# Tuning a minibinder against Caenorhabditis major sperm protein

The target is major sperm protein from Caenorhabditis: MAPPKQPLPFEDAGASTDATMANKPDEPAFKLSLNANKVEFPFAPIGRPTYVSLRLHNPTSNRITFKVRCTSADIFRVQPPVAFVNPNGLMTITIWNANTDQKQKMEKRHYFAFYHKTAVPSARLAPPLWKNGLKDAEGVRRIPVSFLPDPSGAKSSTTSQPAAPSAAAAPAPAPGAPAP

The starting binder is: MLKVMTLEEFKERYKDADIEFSPAKNKGGELLFIDAIKDDRIYQFVFLKKDGLLYPIHEKSQPVNND

This is the structural model for those sequences.
Amino acid sequence: MAPPKQPLPFEDAGASTDATMANKPDEPAFKLSLNANKVEFPFAPIGRPTYVSLRLHNPTSNRITFKVRCTSADIFRVQPPVAFVNPNGLMTITIWNANTDQKQKMEKRHYFAFYHKTAVPSARLAPPLWKNGLKDAEGVRRIPVSFLPDPSGAKSSTTSQPAAPSAAAAPAPAPGAPAP
Amino acid sequence: MLKVMTLEEFKERYKDADIEFSPAKNKGGELLFIDAIKDDRIYQFVFLKKDGLLYPIHEKSQPVNND
């Protein structure tokens, strides 16, 4: 007998409960699964980046491409921001707070928007598929950002379960790198 | 984890990959976020760029395909 198929480890977290994240009337419903409906960045001093790792599951029978947009490109980075996901495939998306010294921008509302569409079979690279903007997206979801306070007085409950997002401050750099 | 290197050394190591660079400046220097796509894998790096050198902060790779 072949070994049992491994089920995917997470259920879709669903749309955000924040009504300001709702799709516009002309935006199609998100058809992939994300293991989070918010991005909660842990605390870190200015100059020390933090991240949240998310899982994206493609439950469709089509190869898809996705693109992640954010409210502030001078604060946030996404890895990968654009990629393919095969049918029934998984992708880890690492969302970074580069934690620049722009405190005032961190006090405004932020979100990440996830767009997806079916990739043409001949495409070898994902970024060119998004050259003409986002109008042909087949699904959209927005999830809000929060910045967690200094954990010195409270114990953060960061889980390492595959189905749940994980978050951390960047590890100490190799010898010779400055501390943030 | 990669060793400290110059940007030119990094580019030579990944010369046959599709590379995207995304810098982010702060008071501690310049963070350099790199995605490199090679052979159906995505390699993801974060370096601190300082004095012409790249200091590794984070590295991850994953396949584009999933079973």
């Amino acid at each position: 007998m072949a070994p049992p198929k491994q089920p995917l480890p997470f259920e879709d977290a669903g749309a955000s409960t924040d009504a300001t994240m709702a799709n516009k009337p002309d935006e199609p419903a998100f058809k992939l699964s994300l293991n989070a409906n918010k991005v909660e960045f842990p605390f870190a001093p200015i100059g020390r980046p933090t991240y949240v790792s998310l899982r994206l599951h493609n439950p469709t029978s089509n190869r898809i491409t996705f693109k992640v947009r954010c409210t502030s490109a001078d604060i946030f980075r996404v890895q990968p921001p654009v990629a393919f996901v095969n049918p029934n495939g998984l992708m880890t998306i690492t969302i970074w707070n580069a934690n620049t010294d722009q405190k005032q921008k961190m006090e405004k509302r932020h979100y990440f928007a996830f767009y997806h569409k079916t990739a043409v079979p001949s495409a070898r690279l994902a970024p060119p598929l998004w050259k003409n903007g986002l109008k042909d997206a087949e699904g959209v979801r927005r999830i809000p950002v929060s910045f967690l306070p200094d954990p010195s007085g409270a114990k953060s409950s960061t889980t390492s379960q595959p189905a749940a997002p994980s978050a951390a401050a960047a590890p100490a750099p190799a010898p010779g790198a400055p501390a943030p | 984890m990669l060793k400290v290197m110059t940007l030119e050394e990094f580019k030579e190591r990944y010369k046959d990959a599709d590379i995207e660079f995304s810098p982010a400046k702060n008071k501690g220097g310049e963070l350099l976020f790199i995605d490199a796509i090679k052979d159906d894998r995505i390699y993801q790096f974060v370096f601190l760029k300082k004095d012409g050198l790249l200091y590794p902060i984070h590295e991850k790779s994953q396949p584009v395909n999933n079973d």

All structures and binding outcomes here come from computation rather than measurement.

Round 1. The starting binder, our first parent sequence, receives A24E in strand 1, where Ala24 only grazes target Arg77 and Ala98. Honestly, the prediction looks like a large step backward. Glu24 finds no lasting partner, and binder Ser22 loses its hydrogen bond to target Arg77, suggesting that the longer, charged side chain unsettles this strand.

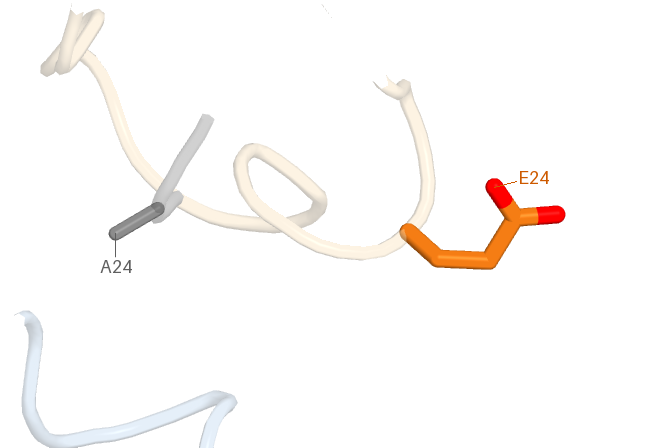
A24E, with the old binder overlaid on the new pose, the old side chain gray and the new orange; target residues, blue in close-ups, are too distant to appear here. Throughout, dashed lines are the polar contacts of just the one model drawn; the discussion ignores those that don't recur across predictions.

Round 2. L31V and I42L alter binder Leu31, which rests on target Pro49 and Ala98, and Ile42, which meets target Pro80 and Met91. In this variant, the predicted interaction is weakened. Each new side chain keeps only its proline contact. Poorer hydrophobic packing may be responsible, but neither replacement can be singled out.

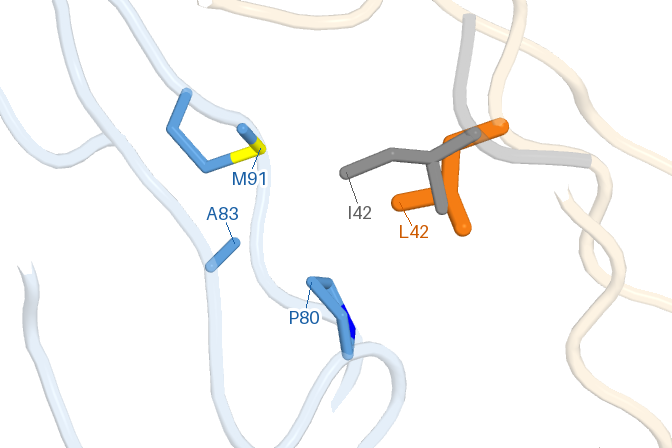
I42L with target Pro80, Ala83 and Met91.

Round 3. F33W enlarges a strand 2 ring that lies against target Arg77, Trp96 and Ala98. The expected effect on affinity is strongly detrimental. Trp33 also reaches target Pro49 and Gln79, but binder Ser22, Asn26 and Lys60 each lose a contact. The bigger ring probably makes room for itself at its neighbours' expense.

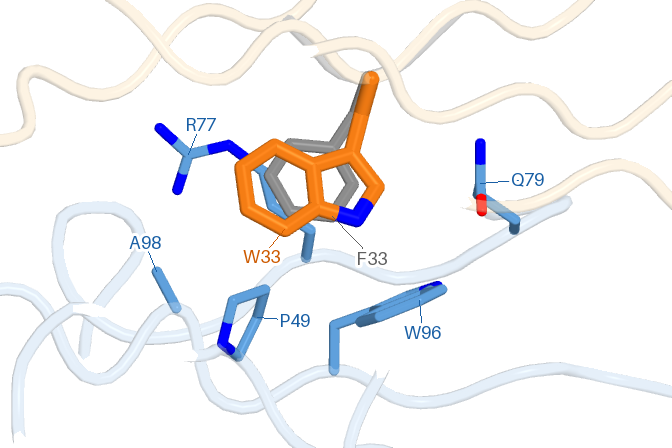
F33W with target Pro49, Arg77, Gln79, Trp96 and Ala98.

Round 4. V64A trims a residue in the binder's C-terminal loop that brushes target Phe84 and Met91. If it were made, binding would be expected to improve, so it enters the parent sequence. Ala64 remains peripheral, but binder Asn65 now touches target Val85 and hydrogen-bonds to the target backbone at Asn86 and Leu90. Removing valine's beta branch, which restricts backbone shape, may let the loop settle.

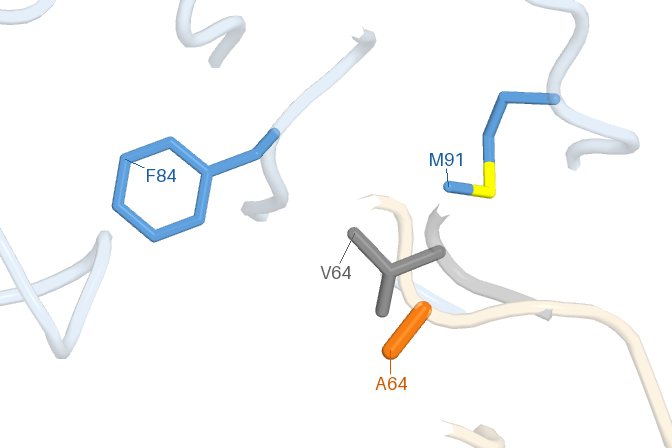
V64A with target Phe84 and Met91.

Round 5. F33L puts an aliphatic side chain in place of the ring contacting target Arg77 and Trp96. Here, predicted binding suffers severely. No reliable bound arrangement emerges, so there are no new contacts to interpret. Leucine presumably lacks the flat face that suits arginine and tryptophan.

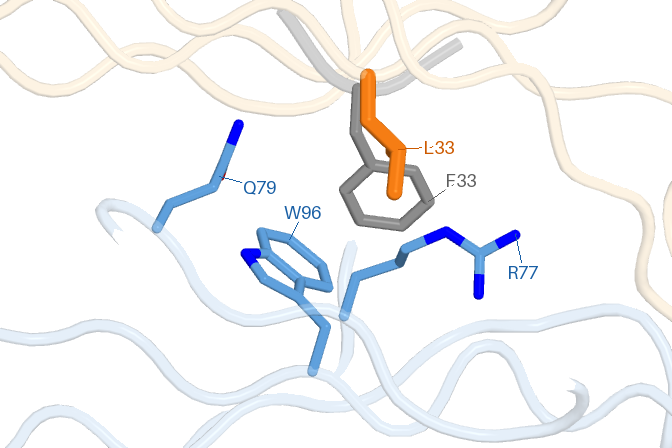
F33L overlaid on the earlier pose, with target Arg77, Gln79 and Trp96.

Round 6. V46M lengthens a strand 3 side chain that sits on target Trp96. The binder is predicted to bind about as before, and the parent sequence keeps valine. Met46 retains Trp96 and adds target Pro49, while binder Asn65 loses a hydrogen bond. Either hydrophobic residue appears to cover this patch adequately.

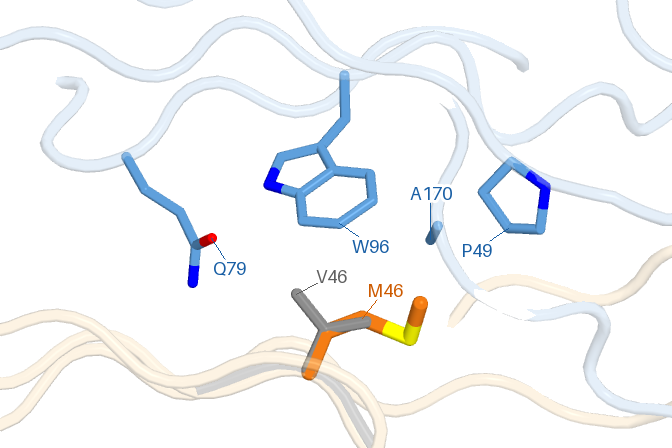
V46M with target Pro49, Gln79, Trp96 and Ala170.

Round 7. Q62E and A64V come together. Binder Gln62 lies on target Met91 and Thr92 and bonds to the latter's backbone, while Ala64 skims target Phe84 and Met91. Frankly, the modelled pair looks like a major setback. Glu62 hydrogen-bonds to Thr92 but loses the packing, and binder Asn65 gives up its round 4 gains. Restoring valine probably contributes, leaving glutamate's share uncertain.

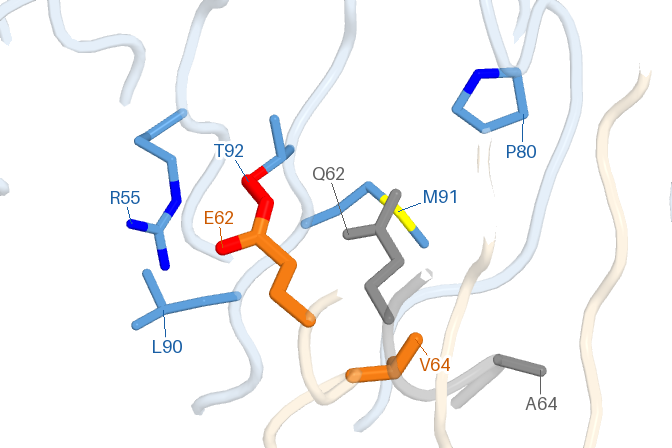
Q62E and A64V with target Arg55, Pro80, Leu90, Met91 and Thr92.

Round 8. I42M and I57D change binder Ile42, which contacts target Met91, and Ile57, which scarcely reaches target Ala170 and Pro171. In this variant, the computed interaction is greatly weakened. Met42 touches target Pro80 and Met91, Asp57 grazes target Trp96, and binder Asn65 loses two hydrogen bonds. A charge near hydrophobic surface may be costly, though this round cannot separate the replacements.

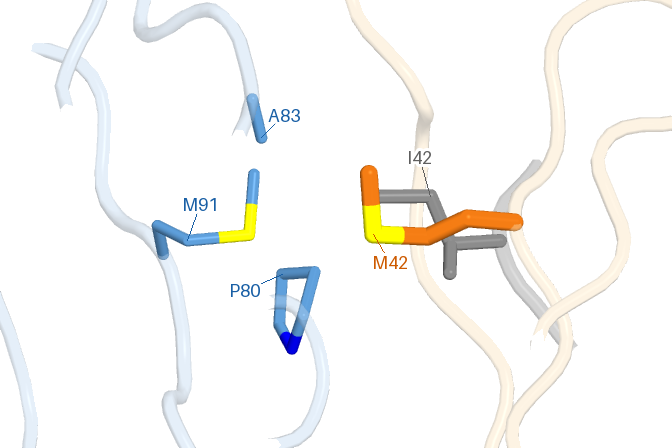
I42M with target Pro80, Ala83 and Met91.

Round 9. Q44D and N66G shorten two binder side chains: Gln44 leans on target Gln79 and bonds to its backbone, and Asn66 touches target Phe84. The predicted effect on affinity is beneficial, and both join the parent sequence. Asp44 keeps the packing, binder Lys60 takes over the bond to Gln79, and Gly66 pairs backbone to backbone with target Leu90. Aspartate may position the lysine while glycine lets the loop bend, but neither earns separate credit.

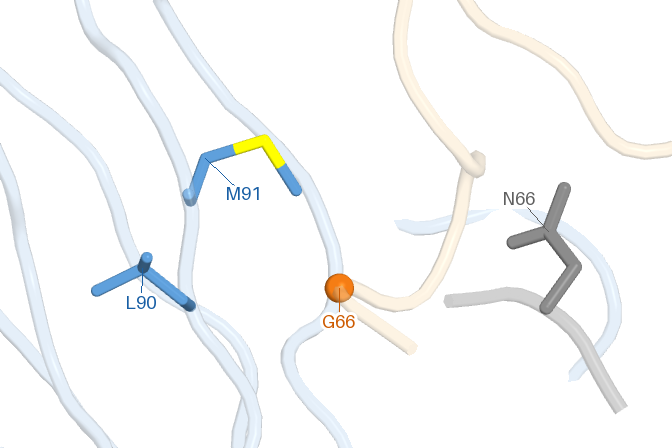
N66G with target Leu90 and Met91, the old binder overlaid on the new pose.

Round 10. A64L enlarges the loop residue that lightly meets target Phe84 and Met91. If it were made, binding would be expected to change little, so alanine stays. Leu64 makes only glancing contacts, and the backbone bond to target Leu90 passes from binder Gly66 to Asp67. Tolerance of leucine suggests that valine's drawback is its beta branch rather than its bulk.

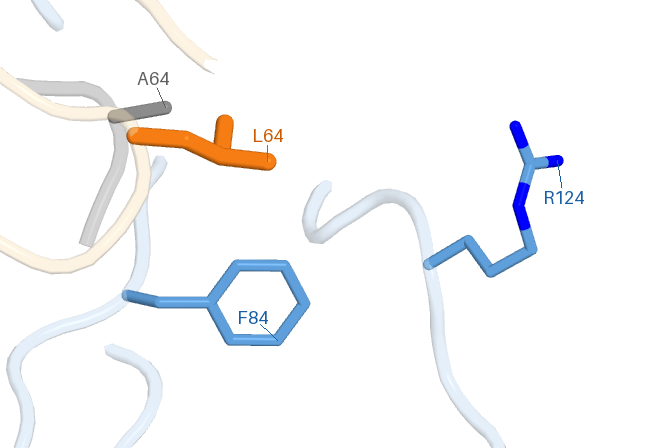
A64L with target Phe84 and Arg124.

Round 11. F45L changes a strand 3 residue whose backbone hydrogen-bonds to target Gln79. Predicted binding is essentially unaffected, and the parent sequence stands. Leu45 makes the same bond, which probably explains the tolerance, since main-chain atoms survive the replacement.

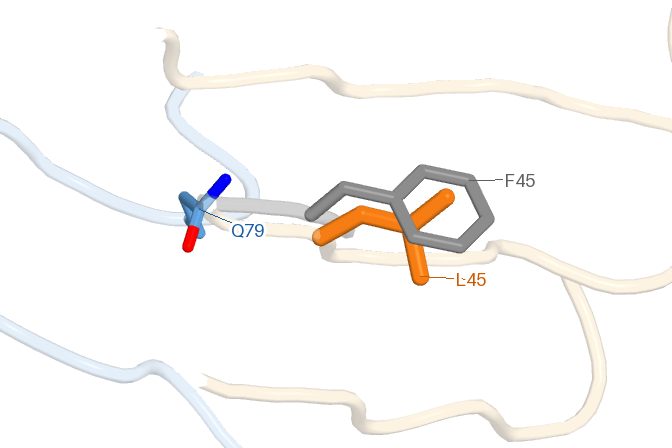
F45L with target Gln79.

Round 12. D35W replaces a strand 2 aspartate that now only skirts target Val78 through Pro81. The binder is predicted to bind worse. Trp35 covers target Pro80, Pro81, Val82 and Pro127, but binder Lys60 loses its hydrogen bonds to target Gln79 and Thr94. The aspartate's charge may help hold that lysine in place, a role extra packing cannot fill.

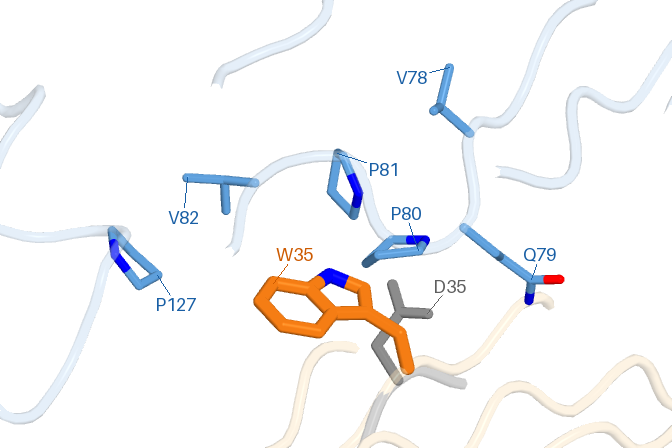
D35W with target Val78, Gln79, Pro80, Pro81, Val82 and Pro127.

Round 13. I57D, now alone, changes a strand 4 residue in faint contact with target Pro171. The modelled mutant looks like a step backward. Asp57 hardly engages target Trp96, and binder Lys60 loses the same two bonds. Since isoleucine touches the target so little, the cost may come from disturbing the binder's strand, where aspartate is generally a poor fit.

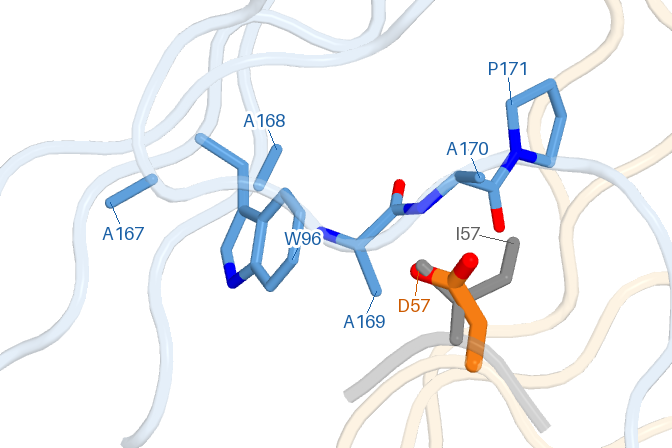
I57D with target Trp96 and Ala167 through Pro171.

Round 14. F33Q and P56E replace binder Phe33, nestled among target Arg77, Gln79, Trp96 and Ala98, and binder Pro56, which has no persistent target contact. In this variant, the predicted interaction is drastically weakened. The binder cannot be placed with confidence. Given round 5, losing the ring is a plausible cause, although Glu56 could contribute.

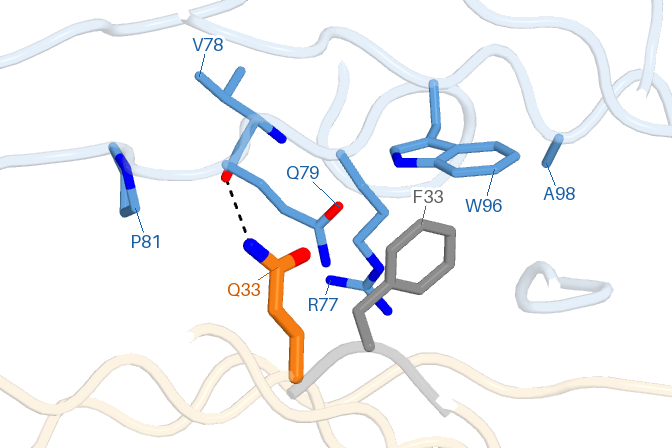
F33Q with target Arg77, Val78, Gln79, Pro81, Trp96 and Ala98.

Round 15. F33Q alone removes the ring from those same four target residues. The expected effect on affinity is severely detrimental. Again no dependable complex emerges, so this replacement is enough without P56E. A flexible polar amide apparently cannot stand in for aromatic packing.

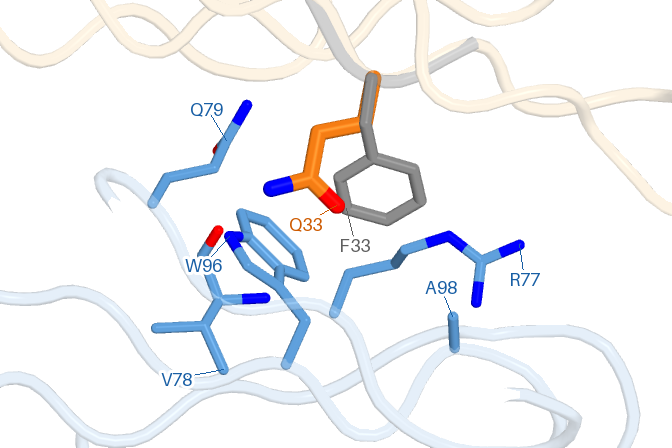
F33Q overlaid on the earlier pose, with target Arg77, Val78, Gln79, Trp96 and Ala98.

Round 16. L31F introduces a ring in strand 2, where leucine meets target Pro49 and Ala98. If it were made, predicted binding would stay about level, so the parent sequence keeps leucine. Phe31 holds Pro49 but not Ala98, and binder Ile57 picks up target Ala170. A sizeable hydrophobic group against the proline seems sufficient.

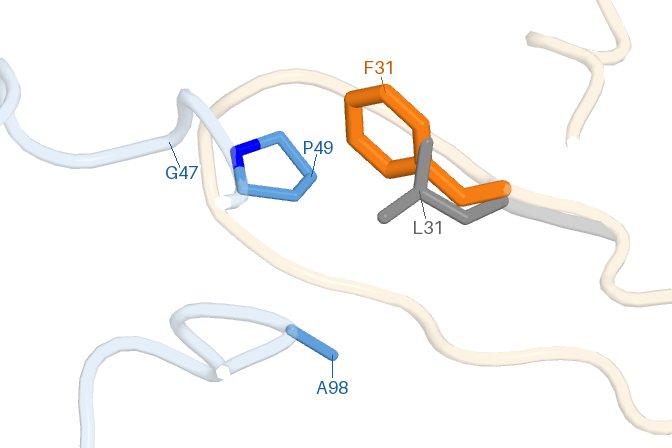
L31F with target Gly47, Pro49 and Ala98.

Round 17. K27Y and G66L alter two binder loops. Lys27 touches target Ile46 and Asp101, bonding to the latter through its own backbone, while Gly66 pairs with target Leu90. With these two, computed binding suffers badly. Tyr27 shifts to target Thr100 and Leu66 to target Phe84, and binder Asn26 loses its bond to target Ala98. Both loops appear to rearrange, so either replacement could be responsible.

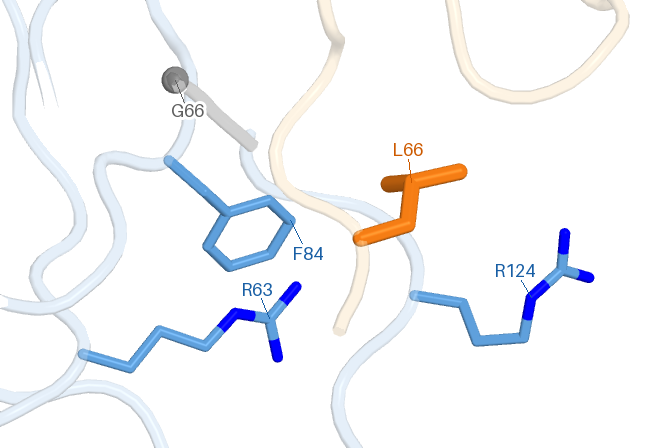
G66L with target Arg63, Phe84 and Arg124, the old binder overlaid on the new pose.

Round 18. L31Q puts an amide where leucine contacts target Pro49 and Ala98. The binder is predicted to bind less well. Gln31 keeps both contacts and bonds to the target backbone at Gly47 and Ala98, but binder Asn26 loses its hold on those same two residues. Glutamine seems to compete with its neighbour, so the new hydrogen bonds bring no net gain.

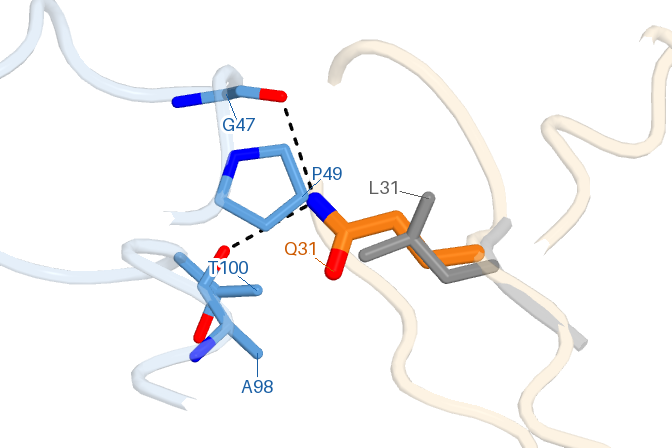
L31Q with target Gly47, Pro49, Ala98 and Thr100.

The best design carries Q44D, V64A and N66G, has a confidently modelled interface, and is predicted to bind far better than the start: MLKVMTLEEFKERYKDADIEFSPAKNKGGELLFIDAIKDDRIYDFVFLKKDGLLYPIHEKSQPANGD

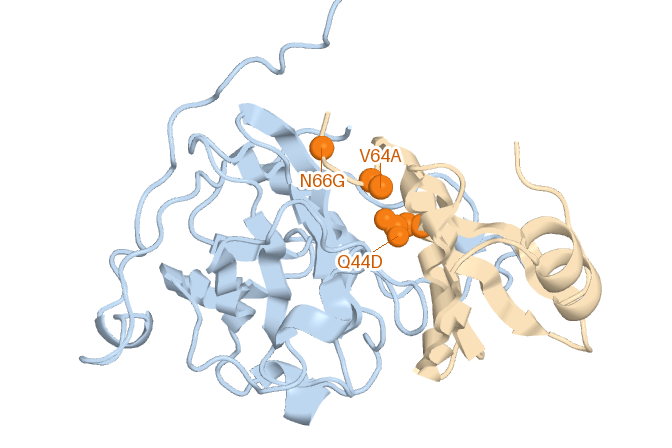
The final complex, with the target pale blue, the binder pale orange and side chains that differ from the start as orange spheres.

The predictions favor, above all, phenylalanine at binder position 33, set against target Arg77, Gln79, Trp96 and Ala98. Around it they favor hydrophobic side chains: leucine or phenylalanine at 31 for target Pro49, and valine or methionine at 46 for target Trp96, which binder His58 also contacts. The best design keeps Ile42 and Gln62 against target Met91, though neither is tested alone.

Polar contacts surround this core. Binder Ser22 and Pro23 bond to target Arg77, the binder backbone at 34 and 45 bonds to target Gln79, and binder Lys60 links target Gln79, Thr92 and Thr94, perhaps steadied by binder Asp35 and Asp44. In the C-terminal loop, alanine or leucine at 64 and glycine at 66, the latter tested only with Asp44, accompany backbone pairing with target Asn86 and Leu90.

The predictions disfavor tryptophan, leucine or glutamine at binder position 33, glutamate at 24, aspartate at 57 and valine at 64. They also weigh against side chains such as Trp35 and Gln31, which gain contacts of their own while other binder residues lose theirs.